# A minibinder against a phosphatase-like domain from Sphingomonadales

The binder covered a stretch of nonpolar helical surface and its neighbouring loops on a Sphingomonadales protein annotated as beta-lactamase hydrolase-like, with a phosphatase-like domain. All structures and binding outcomes described here were computed, and none was measured.

Target sequence: MNRFKRLNSEIAVSPQLSVEDVKEAARQGFRYIINNRPDGESPNQPAGSVIEAAAKEEGLGYIAIPVRAGGLDEKAVVAMAETLKKADKPILAYCFSGTRSAFLWALASAATGESEADILFAEAANAGYDLSPIMALVDSLSESAQAK

Starting binder: ERERLRRELERLARLAASKGRFSEESAEAFLAAFRKEKSPSELAYAFYWFKLYYYDQNPDADEEIERAFRKLLRELVPFTERFARRLVERARRR

Structure prediction before any mutation:
């Protein structure tokens, strides 16, 4: 409940997951884990492979889409968009604090036209995440996706 | 111009590191990324990626960094739309 911050009925975000958190996610009905955190960011950080193994044990899907320092990779936004479309729901995405996961969700959702910017801002705010730092990009993506 | 914007982004990465807001490794990764030749649109994207990474690691406000973010945002907003169109096109190719 309190660690998994629901953005909407299809996805929640979270700080770093433990194996116990993966078991709890399964009990809460999540079907898919997205790992947005590169390995080795902090001492004692569970490796993505450990979280992947825990997810498989519980019958959950798993993908790593790391958001790296200096990694200026459009492919992460595209991979997130593909995963949001195709993965079994609800999805639980995580990074260090959940913020990278929430921001990437907003960018991907805006870029596909899946949701409009004002809805994304409201859903993030209800989950406790302020999208203001990327507002100009989210607005531009939403406008460009809708123009088609 | 592009060189001025790039230098400002490099200064921002060094500022974050000097305040302990990034590890030296993370700051070096962003510096390396900013040093590559980039159009203004690509620099705008790099700036948003920097902010995305920064706010995940740093929930607490820092006034000096926030001022730098606002200054750069004003200069980079005009270039955001071009990058956004490219990203939309790539996201739709599935």

Binder helix 2 lay against the target loop running from Val67 to Asp73. Helix 3 ran between that loop and target Pro133, reaching the segment from Cys95 to Arg100, while helix 4 covered target Glu74 and Leu137 through Ala145. Each mutant was compared with the parent sequence, meaning the best design up to that point, and every mutation was in the binder.

## The glycine-containing loop and its neighbours

Phe30Tyr added a hydroxyl to a helix 2 ring that rested on target Ala69 and Gly70. The mutant was predicted to bind more weakly and was dropped. Tyrosine kept both contacts, but binder Trp49 lost its hydrogen bonds to the backbone of target Arg68 and Gly71, suggesting a disturbed fit along the loop.

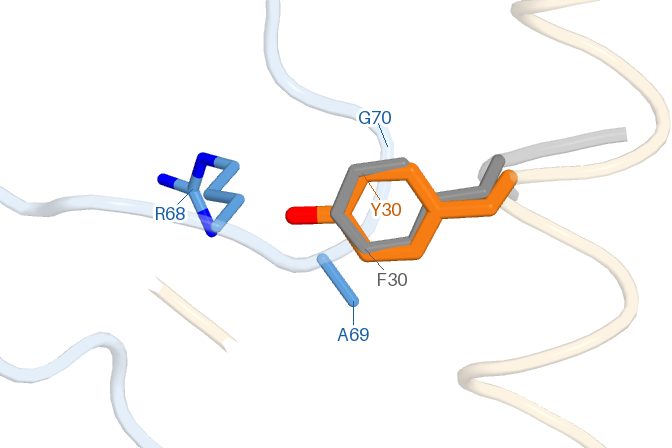
Phe30Tyr beside target Arg68, Ala69 and Gly70, with the old side chain gray, the new one orange and target residues blue. Dashes in these pictures mark polar contacts in a single prediction; some don't hold up in repeat predictions, and the text doesn't count them.

Trp49Val+Asp56Tyr+Thr80Met replaced the tryptophan lying along that loop, an aspartate hydrogen-bonded to the target backbone between Phe96 and Arg100, and a threonine touching target Leu137. The modelled interface deteriorated severely, and the mutant was discarded. No reliable pose emerged. Removing two extensively engaged side chains was a plausible cause, though the effects could not be separated.

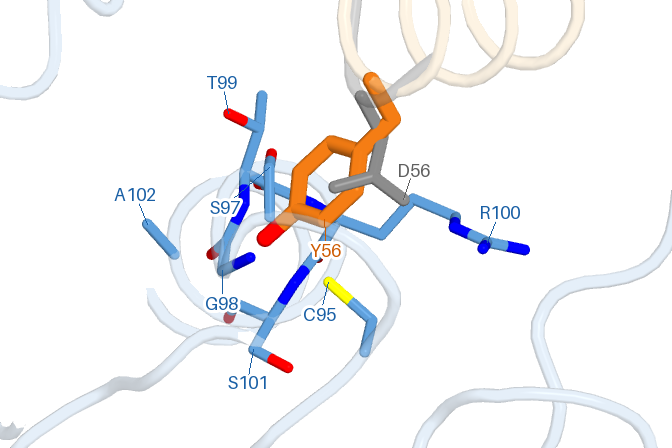
Asp56Tyr laid onto the parent's pose, near target Cys95, Ser97, Thr99 and Arg100.

Phe30Tyr+Tyr48Trp+Val88Ile enlarged the ring on target Ala69, a tyrosine on target Ile134, Ala136 and Leu137, and a valine among target Ala111, Leu141, Ser144 and Ala145. The combination was computed to be strongly unfavorable and was not kept. All retained their partners, and Tyr30 even gained backbone hydrogen bonds, but binder Trp49 and Tyr53 lost theirs to target Arg68 and Glu41. The extra bulk may have shifted helix 3.

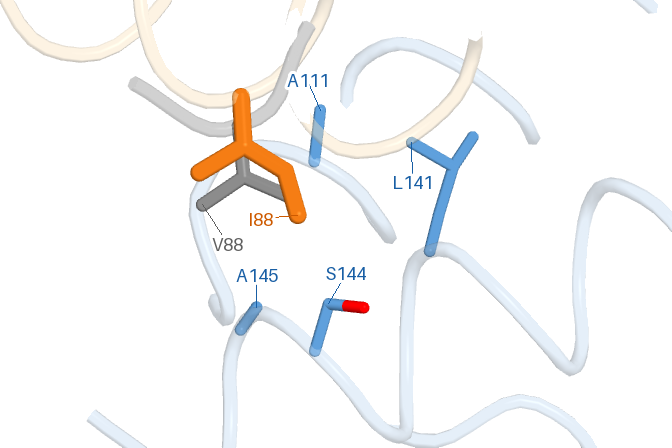
Val88Ile among target Ala111, Leu141, Ser144 and Ala145.

## Around target Arg100 and Glu74

Leu52Phe changed a helix 3 residue seated against target Val67, Arg100 and Phe103. Predicted binding weakened, so leucine stayed. The ring left Val67 and reached target Leu104 and Leu107, while binder Ala33 and Ala46 came away from target Leu72. A rigid ring perhaps fitted here only at the expense of packing elsewhere.

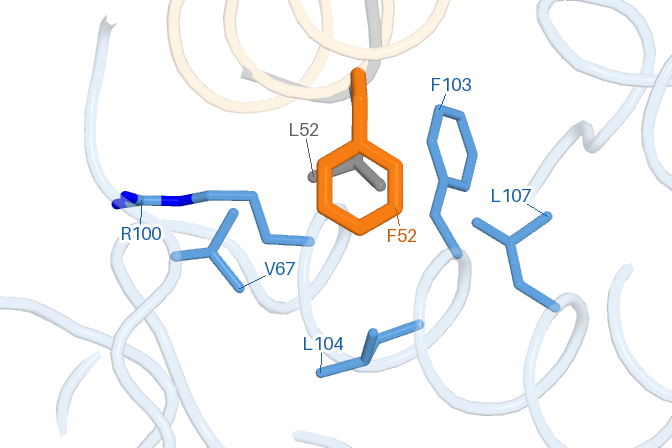
Leu52Phe with target Val67, Arg100, Phe103, Leu104 and Leu107.

Ala29Gly+Tyr53Lys+Arg90Lys altered an alanine on target Ala69, a tyrosine that covered target Arg68, Ala69 and Arg100 and hydrogen-bonded to Glu41, and an arginine paired with target Glu74. This mutant was expected to bind much more weakly and was set aside. Lys90 preserved its salt bridge. Lys53 formed one with Glu41 but sat near the positive Arg100, and Gly29 hardly reached the loop. Repulsion and looser packing may both have contributed.

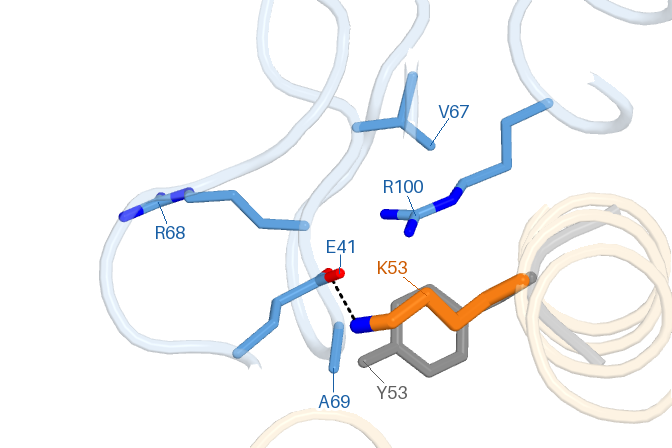
Tyr53Lys near target Glu41, Arg68, Ala69 and Arg100.

In helix 4, Glu81Ile+Arg86Tyr+Leu87Ser replaced a glutamate grazing target Ser140, an arginine salt-bridged to target Glu74, and a leucine against target Glu74, Val77 and Leu141. The result was computed to be highly unfavorable, leaving the parent sequence in place. The binder could not be positioned with confidence, possibly because a charge pair and a hydrophobic contact were removed together.

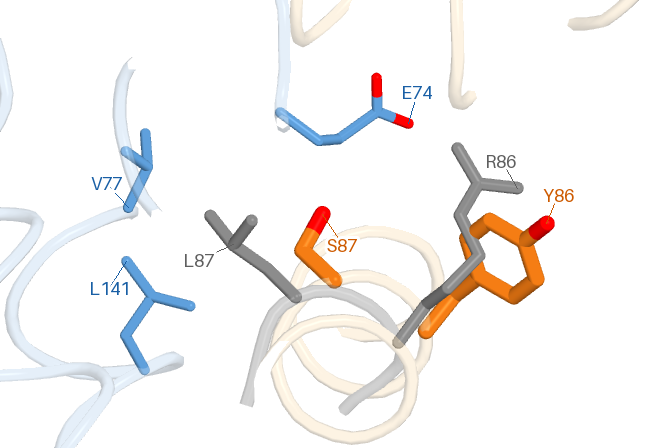
Leu87Ser and Arg86Tyr with target Glu74, Val77 and Leu141.

Asp56Trp changed only the aspartate that bonded to the target backbone at Phe96, Ser97, Thr99 and Arg100, to the Ser97 hydroxyl and to the Arg100 side chain. The modelled interface deteriorated sharply, and aspartate was retained. Tryptophan still touched the segment but made none of those polar interactions. Such loops in phosphatase folds commonly cradle an anion, which probably explains why a small carboxylate suited this one.

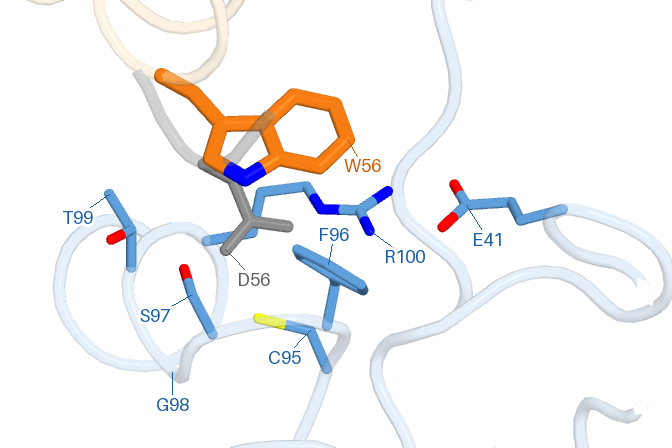
Asp56Trp beside the target segment from Cys95 to Arg100, with Glu41 also drawn.

## Along the target's C-terminal helix

Lys38Val+Arg85His+Val88Leu changed a loop lysine with no persistent target contact, an arginine skimming target Ser144, and the valine between target Ala111 and Leu141. Much weaker binding was predicted, and the mutant went no further. Val38 and His85 remained peripheral, while Leu88 lost Leu141 and several contacts with the target's Arg68 loop disappeared. Both larger replacements for Val88 had now appeared in unfavorable combinations, hinting at limited room, although neither was tested alone.

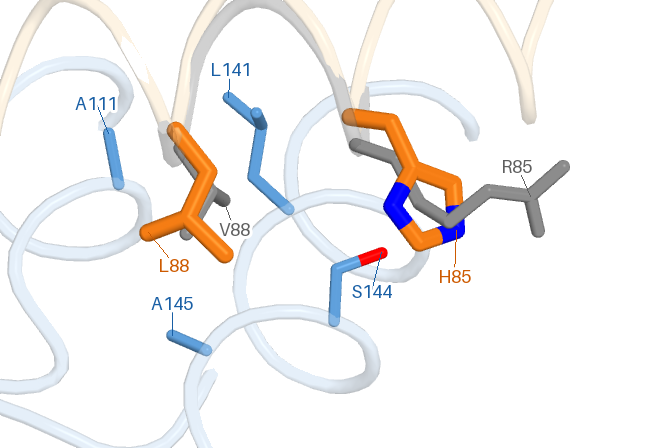
Val88Leu and Arg85His near target Ala111, Leu141, Ser144 and Ala145.

Glu81Pro replaced the helix 4 glutamate that only brushed target Ser140. The mutant was predicted to bind more tightly and became the parent sequence. Proline made no more contact than glutamate had, and some packing elsewhere was lost, so the contacts did not explain the gain. Its constrained backbone may have helped position the helix.

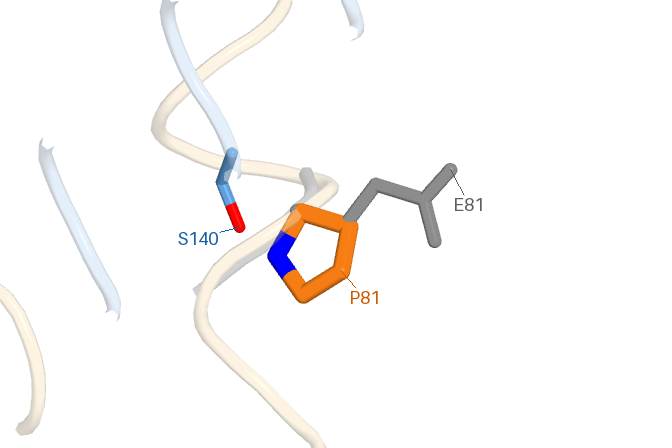
Glu81Pro beside target Ser140.

## Target Leu72 and the adjoining loops

Glu37Trp+Asp56Leu+Ala91Thr altered a loop residue touching target Leu72, the aspartate bound around target Ser97, and an alanine on target Ala111. The modelled interface became far poorer, and none was kept. Trp37 found no stable partner, and Thr91 stayed on Ala111. Leu56 touched target Thr99 and Arg100 without hydrogen bonds or a salt bridge, a likely contributor given the result with Asp56Trp.

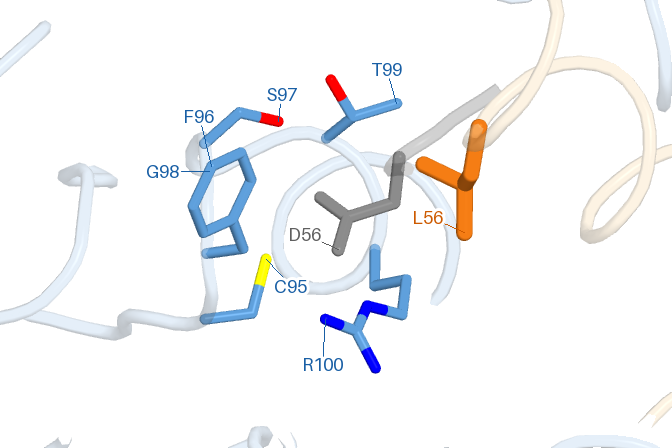
Asp56Leu against the target segment from Cys95 to Arg100.

Ala33Tyr put a large ring where a methyl group met target Gly70 and Leu72. It was computed to be unfavorable, so alanine remained. Tyrosine touched the same residues, but binder Glu37 and Ala46 lost Leu72, as though the ring held the loop away.

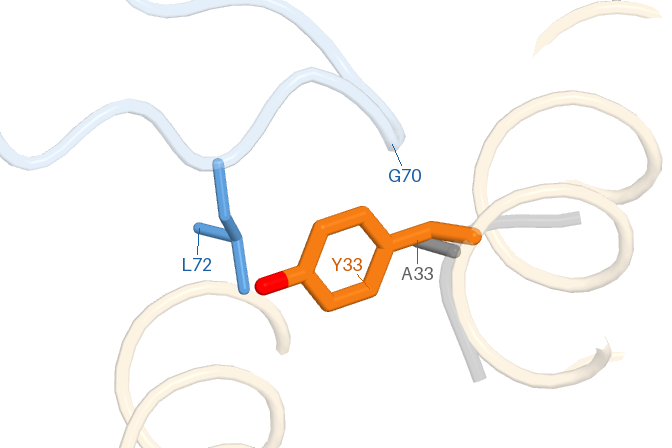
Ala33Tyr against target Gly70 and Leu72.

Ser26Lys lengthened a helix 2 side chain that scarcely reached target Ala69. Predicted binding was essentially unchanged, and the parent sequence stood. Lysine did settle onto Ala69, but this peripheral contact apparently added little.

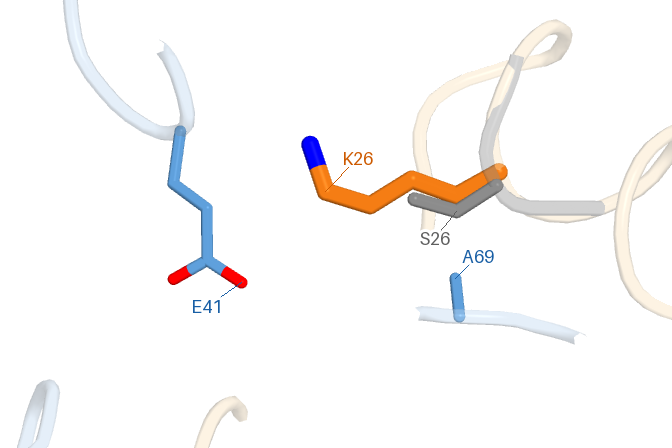
Ser26Lys with target Ala69 and Glu41.

Ala33Pro+Ala46Ser+Tyr53Phe changed both alanines on target Leu72 and the tyrosine bonded to target Glu41. The mutant was predicted to bind far more weakly and was abandoned. Pro33 moved to target Gly71, Ser46 hardly touched Leu72, and Phe53 kept its packing without the hydrogen bond. Uncovering Leu72 or distorting helix 2 with proline could have been responsible, but no mutation was isolated.

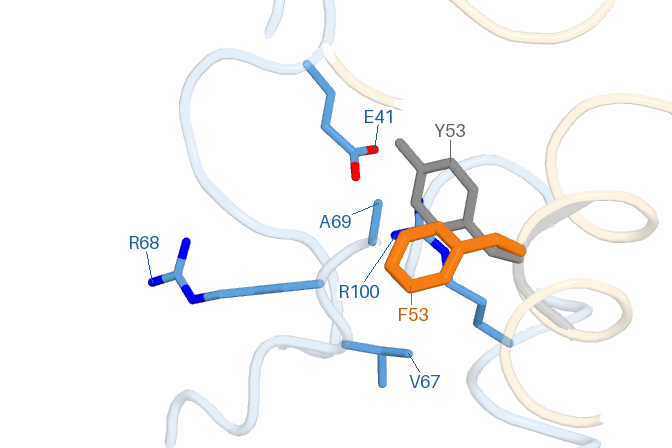
Tyr53Phe near target Glu41, Arg68, Ala69 and Arg100.

Ser26Lys+Tyr45Phe+Leu52Met combined the mutation beside target Ala69 with changes to a tyrosine then touching target Leu72 and a leucine on target Arg100 and Phe103. The modelled interface improved, and all three entered the parent sequence. Lys26 again met Ala69, Phe45 spread across target Leu72, Asp73 and Glu74, and Met52 reached target Phe103, Leu104 and Leu107. Flexible methionine may have fitted this patch more easily than phenylalanine had. Since Ser26Lys alone was neutral, the gain probably involved the other mutations, whose shares remained unknown.

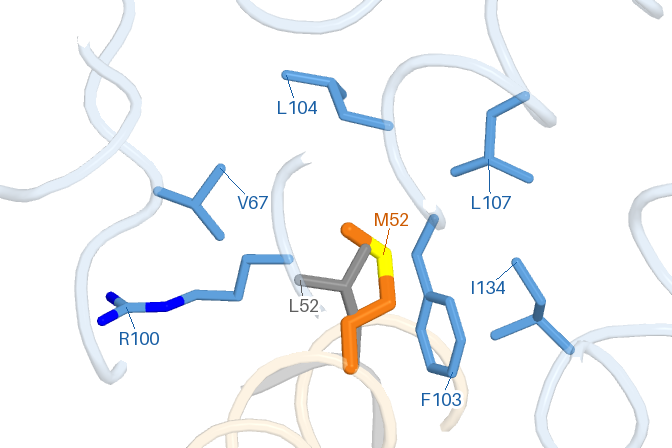
Leu52Met among target Val67, Arg100, Phe103, Leu104, Leu107 and Ile134.

## The loop edge and the face of helix 4

Glu37Arg+Tyr53Val+Thr80Val replaced a glutamate now lacking a regular partner, the tyrosine bonded to target Glu41, and the threonine on target Leu137. The computed effect was about neutral, and the mutant was not adopted. Arg37 touched target Leu72 and hydrogen-bonded to its backbone, Val80 kept Leu137, and Val53 retained only target Ala69. The Glu41 bond thus seemed dispensable here, although Arg37 may have compensated.

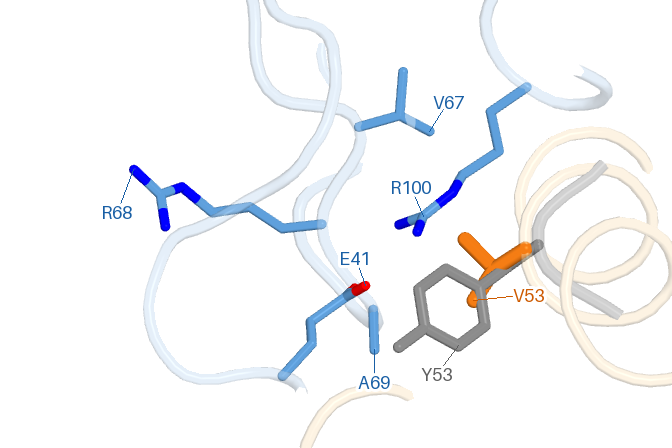
Tyr53Val with target Glu41, Arg68, Ala69 and Arg100.

Phe30Val+Leu87Glu+Arg92Met changed the ring on target Ala69 and Gly70, the leucine on target Glu74, Val77 and Leu141, and an arginine hydrogen-bonded to the backbone of target Ala145. Predicted binding fell steeply, and the mutant was rejected. It had no dependable pose. A carboxylate at 87 would have faced both nonpolar side chains and the negative Glu74, a possible cause alongside the other losses.

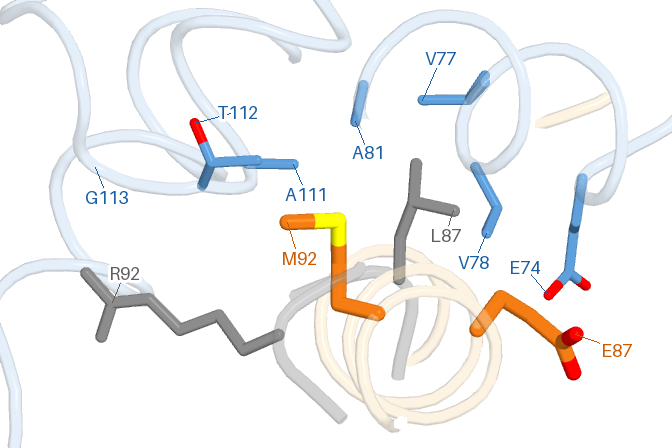
Arg92Met and Leu87Glu laid onto the parent's pose, near target Glu74, Val77, Ala111 and Thr112.

Glu89Asp shortened a helix 4 residue with no lasting target contact. The modelled interface was much the same, and glutamate stayed. Aspartate kept the charge and likewise found no partner, which presumably explained the indifference.

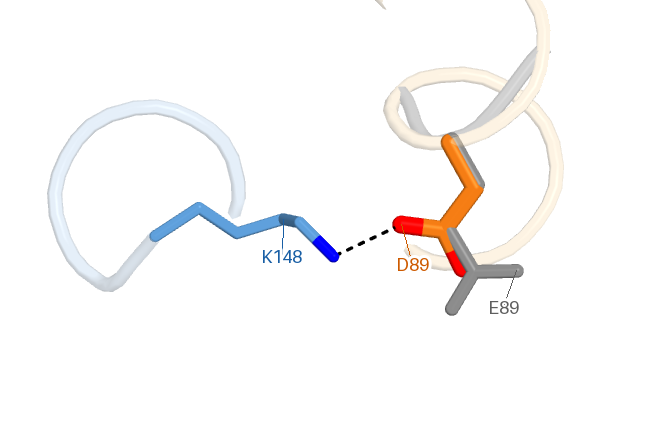
Glu89Asp with target Lys148.

Ala29Asn+Thr80Lys+Ala84Gln enlarged small residues on target Ala69, Leu137, and the Ser140 and Leu141 pair, respectively. The set was computed to be markedly unfavorable and was not carried forward. Asn29 kept Ala69, but Lys80 left Leu137, Gln84 lost Ser140, and binder Leu87 came off target Glu74 and Leu141. The long polar side chains may have pushed helix 4 out of its seat.

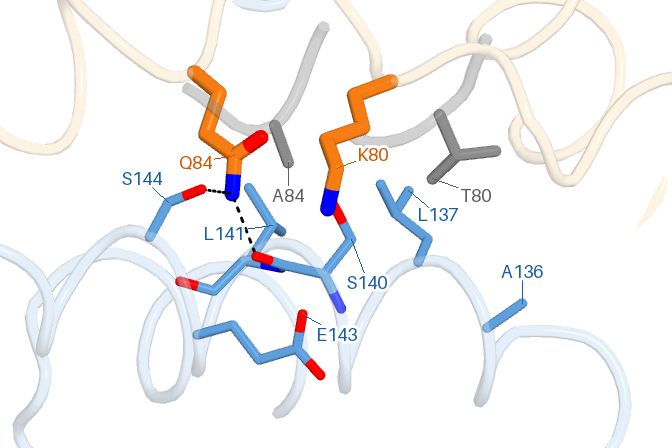
Ala84Gln and Thr80Lys along target Leu137, Ser140, Leu141 and Ser144.

## The complex as a whole

The best design carried Ser26Lys+Tyr45Phe+Leu52Met+Glu81Pro. It was predicted to bind much more tightly than the starting binder, with a confidently modelled interface.

Final binder: ERERLRRELERLARLAASKGRFSEEKAEAFLAAFRKEKSPSELAFAFYWFKMYYYDQNPDADEEIERAFRKLLRELVPFTPRFARRLVERARRR

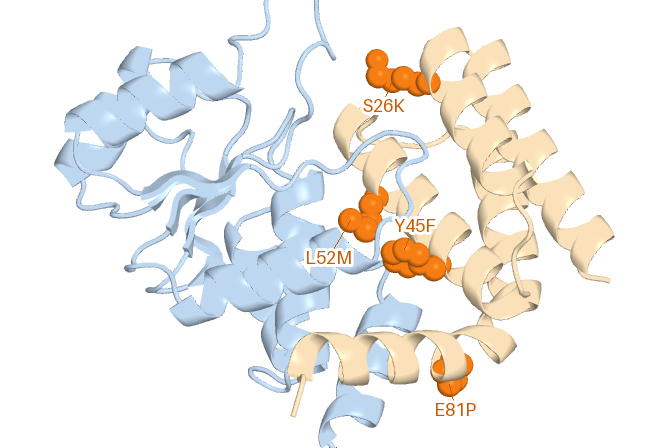
The whole final complex, with the target pale blue, the binder pale orange and side chains that differ from the start as orange spheres.

The predictions favored an aspartate at binder position 56, bonded to the target loop around Ser97 and paired with Arg100. Along the target loop from Val67 to Asp73, they favored binder Phe30 and Trp49, with small alanines at 33 and 46 against target Leu72. Binder Phe45 and a flexible, nonpolar Met52 facing target Phe103, Leu104 and Leu107 were favored as part of a combination, and Pro81 on its own.

In helix 4, the preferred models kept compact residues at 80, 84 and 88, Leu87 on target Val77 and Leu141, and positive charges at 86 and 90 beside target Glu74, although this evidence came from combined mutations. Binder positions 26 and 89 appeared tolerant. The predictions argued against replacing the carboxylate at 56, adding a hydroxyl to Phe30, placing rings at 33 or 52 and, less directly, introducing polar residues at 87 or long polar ones at 80 and 84.